The target is a SnoaL-like polyketide cyclase from Actinomycetota: MNDHTSPSSPVFGTAAMLVTAFYTDLWNRWDDRAVDSVLAPDFAFRGSLGTQTRGRDEWRRYRDLIRAGSSDFHNEVVALLVDPVVEEGQERAAARLLYTGTHDGTLAGVPASGRRFAYAGGAFFTIGRGQLTSAWVLGDLVGLHAQLNGDI

The starting nanobody, numbered sequentially along its chain: QVQLVESGGGLVQAGGSLRLSCTASGRTSGIYQSAWFRQAPGKERDRVSAISYDGSRIWYHDSVKGRFTISRDNAKNTVYLQMNSLKPEDTAVYYCAAFVPESKNPYDARMYWGQGTQVTVSS

All structures and effects on binding here come from computation, not experiment.

## Positions 33, 57 and 99

The binder's Q33 touches target F12 and M17 and hydrogen-bonds to the G13 backbone. Its R57 also meets F12, while its F99 covers target A16, M17 and T20. What does Q33I+R57T+F99G do?

It brings a large predicted loss, with no reliable binding arrangement. Removing the aromatic ring may leave a gap, but any of the mutations could contribute.

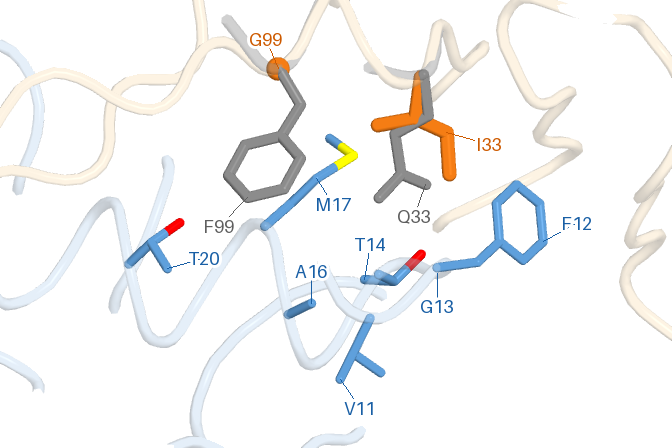
Q33I+F99G overlaid on the earlier pose, with old side chains gray, new ones orange and target residues, including F12 and M17, blue. Only one of the repeated predictions is pictured each time, with dashes for its possible hydrogen bonds; only those that persist from model to model count as bonds in the text.

## Positions 57 and 99

Suppose Q33 stays, and R57N+F99G changes only those other contacts with target F12, A16, M17 and T20. Does that help?

This design also ranks far worse than the start and cannot be placed confidently. The shared glycine, flexible and without a side chain, is the natural suspect.

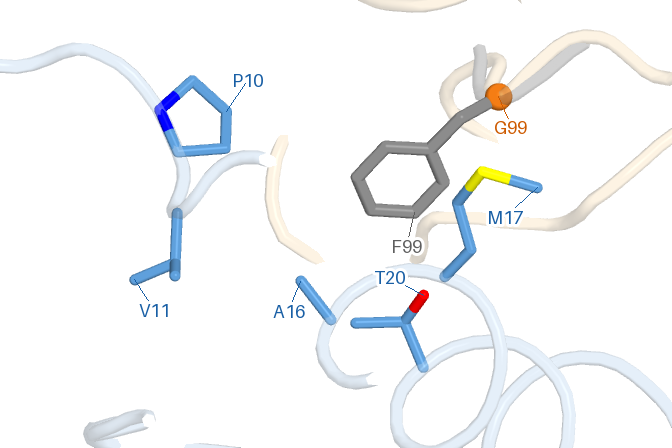
F99G overlaid on the earlier pose beside target A16, M17 and T20.

## Positions 33 and 108

Binder D108 only grazes target T24, while Q33 bonds to the target's G13 backbone. How does Q33I+D108S fare?

It is a far poorer predicted binder, with no dependable pose. Isoleucine branches near the backbone and may fit this spot badly.

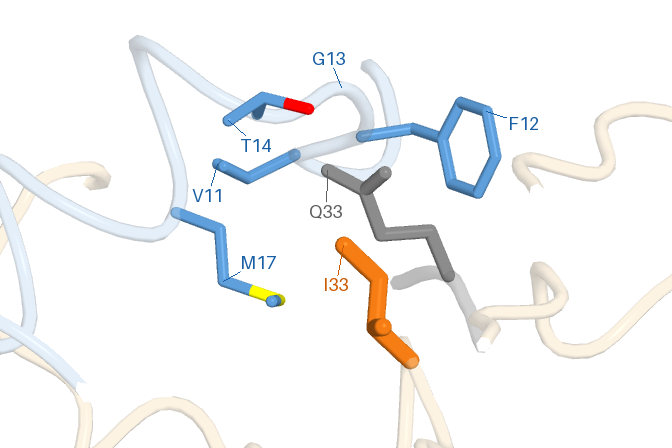
Q33I beside target F12, G13 and M17.

## Positions 107 and 109

In the binder's CDR3 loop, Y107 lies across target strand residues V77 to L80, and the backbone of A109 hydrogen-bonds to target T24. What follows from Y107D+A109G?

The modelled interface deteriorates sharply, leaving the pose uncertain. Aspartate probably suits that hydrophobic strand poorly, and glycine may loosen the loop.

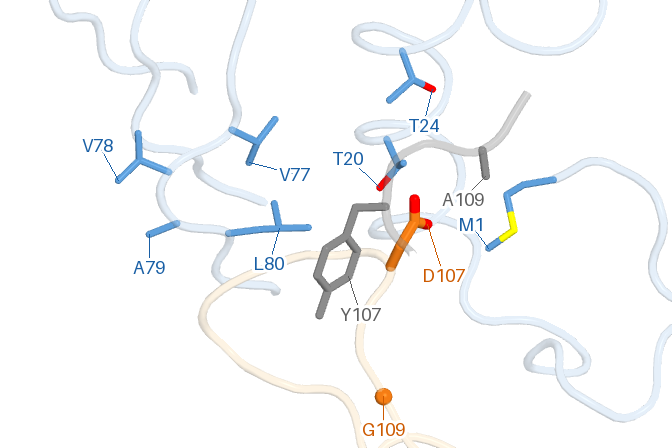
Y107D+A109G with target T24 and V77 to L80.

## Other residues at 107 and 109

What if Y107L+A109Y offers the same strand a leucine and puts a ring near target T24?

The result is far inferior by the score, again without a trustworthy pose. Leucine may not replace tyrosine's broad face, or position 109 may lack room.

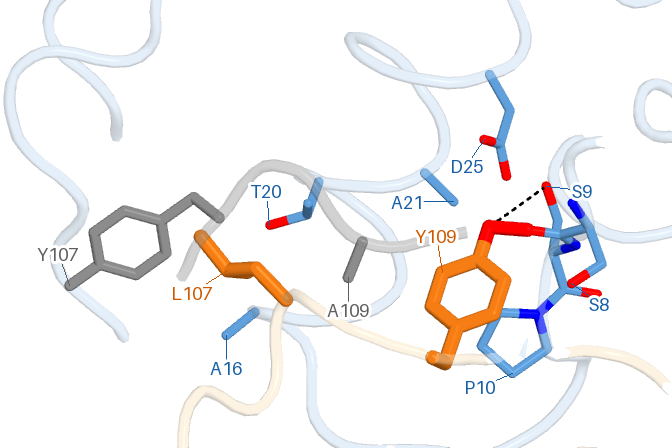
Y107L+A109Y with target P10, T20, A21 and D25.

## Positions 32 and 57

Binder Y32 has no steady partner, and R57 rests on target F12. Does Y32S+R57K matter?

Yes, it gives a predicted gain and becomes the current lead. K57 keeps the F12 contact, and S32 brushes target P10. Binder F37 and R45 gain packing on target L18 and S37, although binder E44 loses its salt bridge to target R56 and approaches the like-charged D42. A small resettling of the interface may explain the gain.

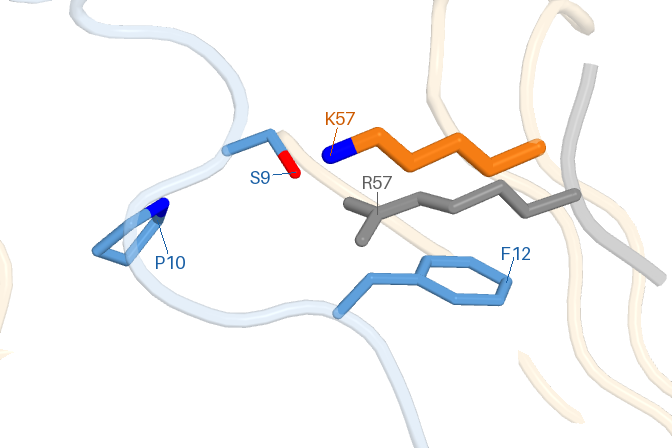
R57K near target S9, P10 and F12.

## Positions 51 and 58

The binder's I51 and I58 hardly reach target F12. What happens with I51F+I58T?

The design ranks far worse than the current lead and has no convincing pose. Such faint contacts do not explain this; perhaps the isoleucines support the shape of CDR2.

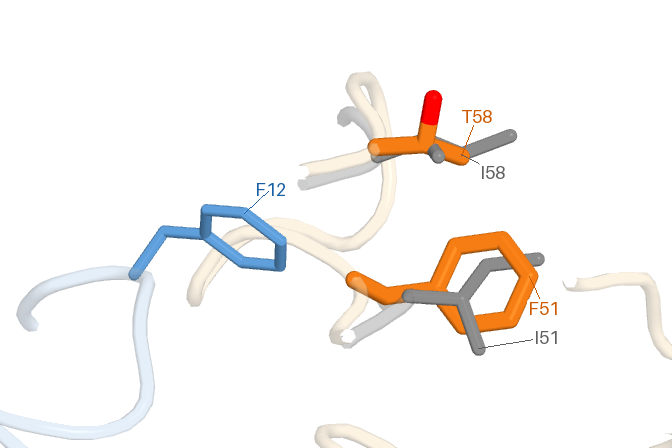
I51F+I58T overlaid on the earlier pose near target F12.

## Positions 30, 33 and 110

Binder G30 makes no steady contact, and Q33 now bonds to the target backbone at V11 and G13. Binder R110 forms salt bridges with target D25 and D31 but sits near the positive R29 and R33. Where does G30A+Q33M+R110S land?

It lands far below the current lead, with no reliable pose to show why. Lost polar contacts or reduced backbone freedom at position 30 might matter in this combination.

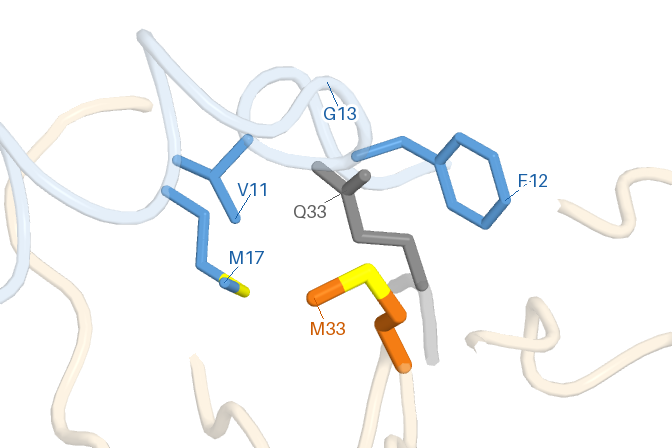
Q33M among target V11, F12, G13 and M17.

## Positions 102, 105 and 110

Binder E102 pairs with target R29, N105 bonds to the target's V77 backbone, and R110 pairs with target D25 and D31. What should we expect of E102F+N105G+R110E?

The predicted loss is large and the placement uncertain. The mutations remove those partners and may set glutamate against the target's aspartates.

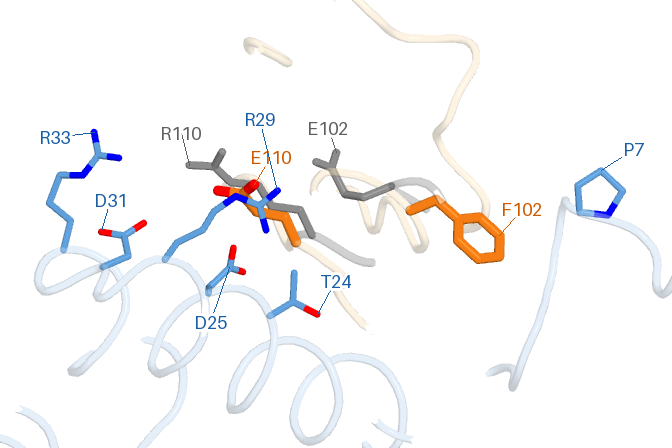
E102F+R110E overlaid on the earlier pose near target D25, R29, D31 and R33.

## Positions 32, 33 and 108

Binder S32 and D108 skim target P10 and T24, while Q33 sits against target F12 and M17. How about S32T+Q33I+D108N?

It is a much poorer predicted binder, lacking a dependable pose. The other mutations are conservative, so suspicion again falls on isoleucine, though it is not tested alone.

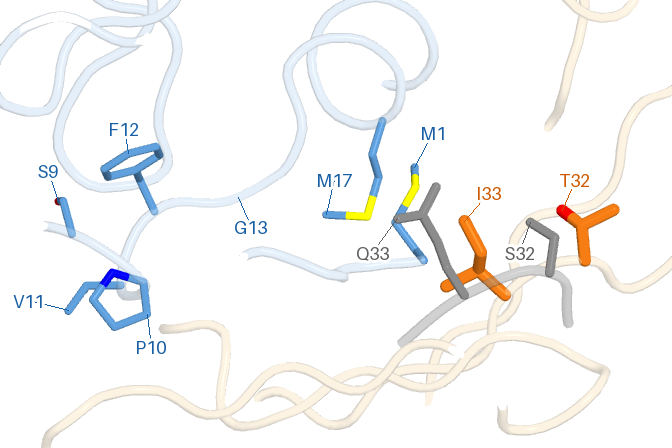
S32T+Q33I near target P10, F12, G13 and M17.

## Positions 33 and 99

Binder Q33 and F99 both touch target M17, with Q33 also bonding to the target backbone. What comes of Q33M+F99L?

The modelled interface improves greatly, making this the current lead. M33 lies against target F12, G13 and M17, and L99 retains target M17 and T20. Glutamine's hydrogen bonds are thus dispensable here. Flexible, unbranched methionine plausibly fits this hydrophobic patch, but its earlier poor showing suggests that the accompanying mutations matter.

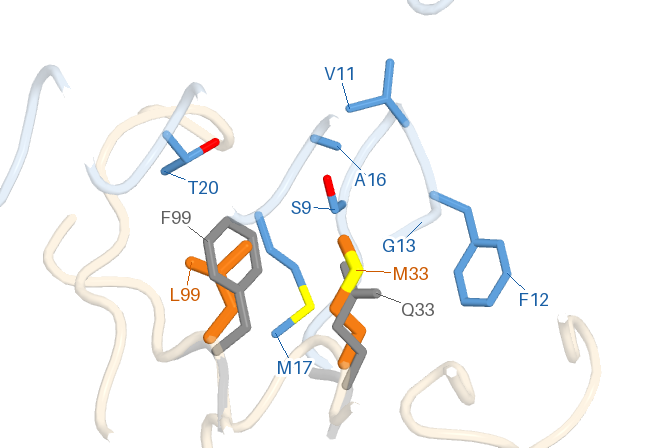
Q33M+F99L with target F12, G13, M17 and T20.

## Positions 32 and 53

Binder S32 now touches target S8, and Y53 touches target P7. Does S32N+Y53F move the ranking?

It ranks worse. N32 only grazes target P10, and F53 has no steady contact, suggesting a looser hold on the target's N-terminal loop.

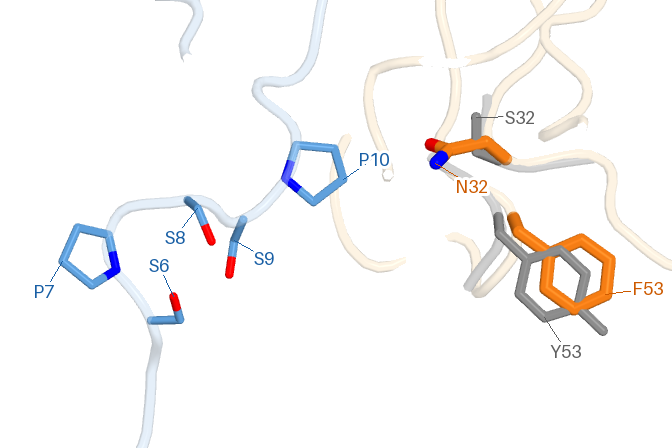
S32N+Y53F along target S6 to P10.

## Positions 53 and 57

With binder Y53 on target P7 and K57 on target F12, what does Y53R+K57L bring?

It brings a large predicted loss, and no credible pose emerges. Relocating the positive charge and dropping a ring may disturb packing along this loop.

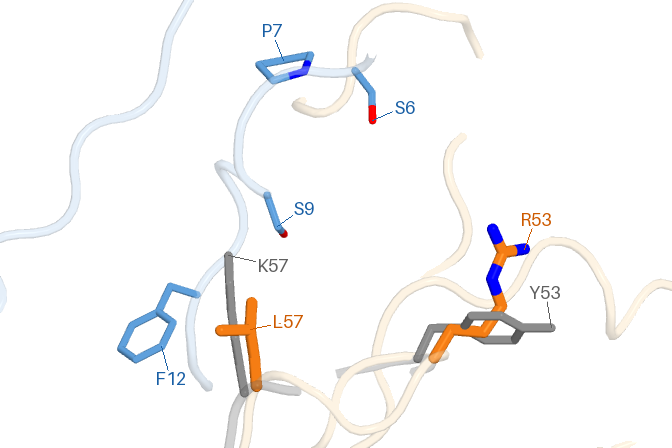
Y53R+K57L near target S6, P7 and F12.

## Positions 32, 98 and 110

Binder S32 meets target S8, A98 skims target M17, and R110 pairs with target D25 close to R29 and R33. How does S32Y+A98M+R110S compare?

It is superior by the score and becomes the current lead. The restored Y32 spans target P7, S8 and S9, while M98 still hardly reaches M17. S110 hydrogen-bonds to target D25 and R29, and binder D108 and M111 gain contacts with target T24 and L18. Broader packing and less charge repulsion could both contribute.

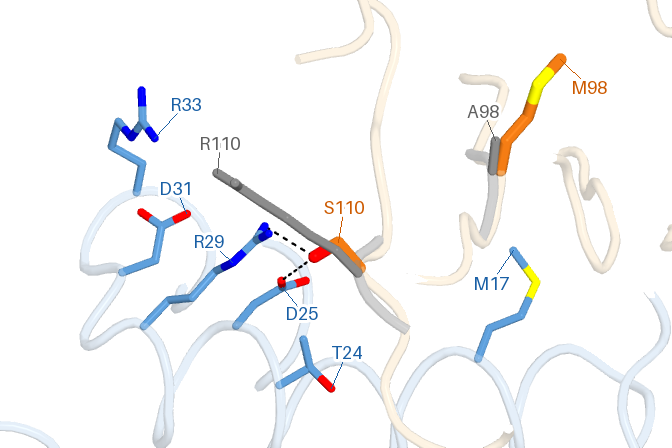
A98M+R110S with target M17, D25, R29 and R33.

## Positions 50, 53 and 109

Binder A50 touches target F12, Y53 now touches target S6, and the A109 backbone bonds to target T24. What does A50V+Y53M+A109N yield?

The modelled interface deteriorates markedly. V50 and N109 preserve their contacts, but M53 has no steady partner, Y32 loses target P7 and S8, and binder D46 stops packing on target R129. These losses may outweigh a new hydrogen bond from binder N105 to target E76.

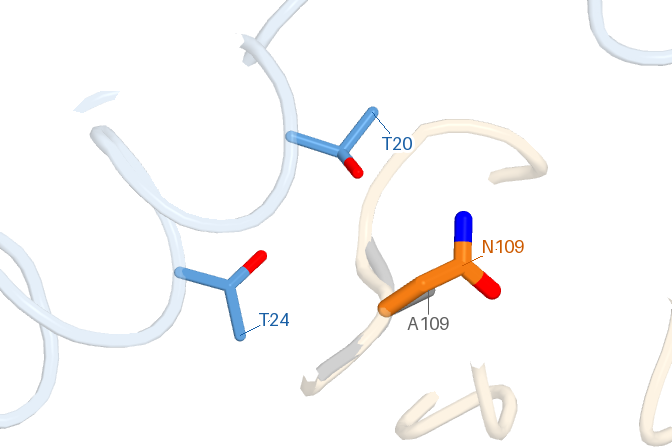
A109N beside target T20 and T24.

## Positions 57 and 110

Binder K57 rests on target F12, and S110 bonds to target D25 and R29. What is the effect of K57R+S110E?

It ranks far worse, with no reliable placement. Arginine at 57 is tolerated in the starting design, so repulsion between glutamate and target D25 is the likelier cause.

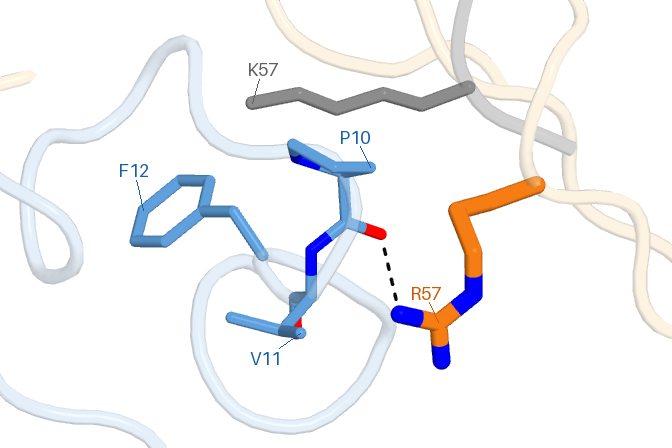
K57R near target P10, V11 and F12.

## What this target wants

The best design carries Q33M+R57K+A98M+F99L+R110S, has a confidently modelled interface and ranks far better than the start: QVQLVESGGGLVQAGGSLRLSCTASGRTSGIYMSAWFRQAPGKERDRVSAISYDGSKIWYHDSVKGRFTISRDNAKNTVYLQMNSLKPEDTAVYYCAMLVPESKNPYDASMYWGQGTQVTVSS

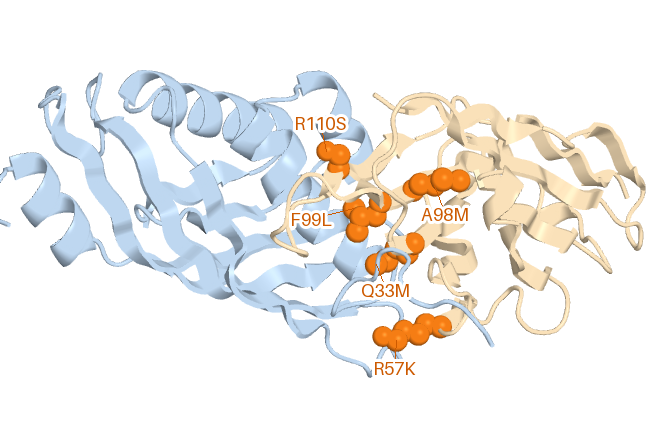
The whole complex, with the target pale blue, the binder pale orange and side chains that differ from the start as orange spheres.

The predictions favor hydrophobic packing around target F12 and M17. Binder methionine at 33 and leucine at 99 work well together, while A50, S52, K57 and W59 surround F12. Tyrosines at binder 32 and 53 suit the target's N-terminal loop, and another at 107 covers its V77 to L80 strand.

Near target D25 and R29, the predictions favor a small, neutral hydrogen-bonding residue at binder 110, with E102 supplying the salt bridge to R29. Binder M111 covers target M17, L18 and A21, and framework D46 and R47 pair with target R129 and E91.

Designs rank poorly with glycine at 99, isoleucine at 33, glutamate at 110, or replacements for Y53, Y107 or A109. Because every design changes several residues together, each of these preferences remains an inference.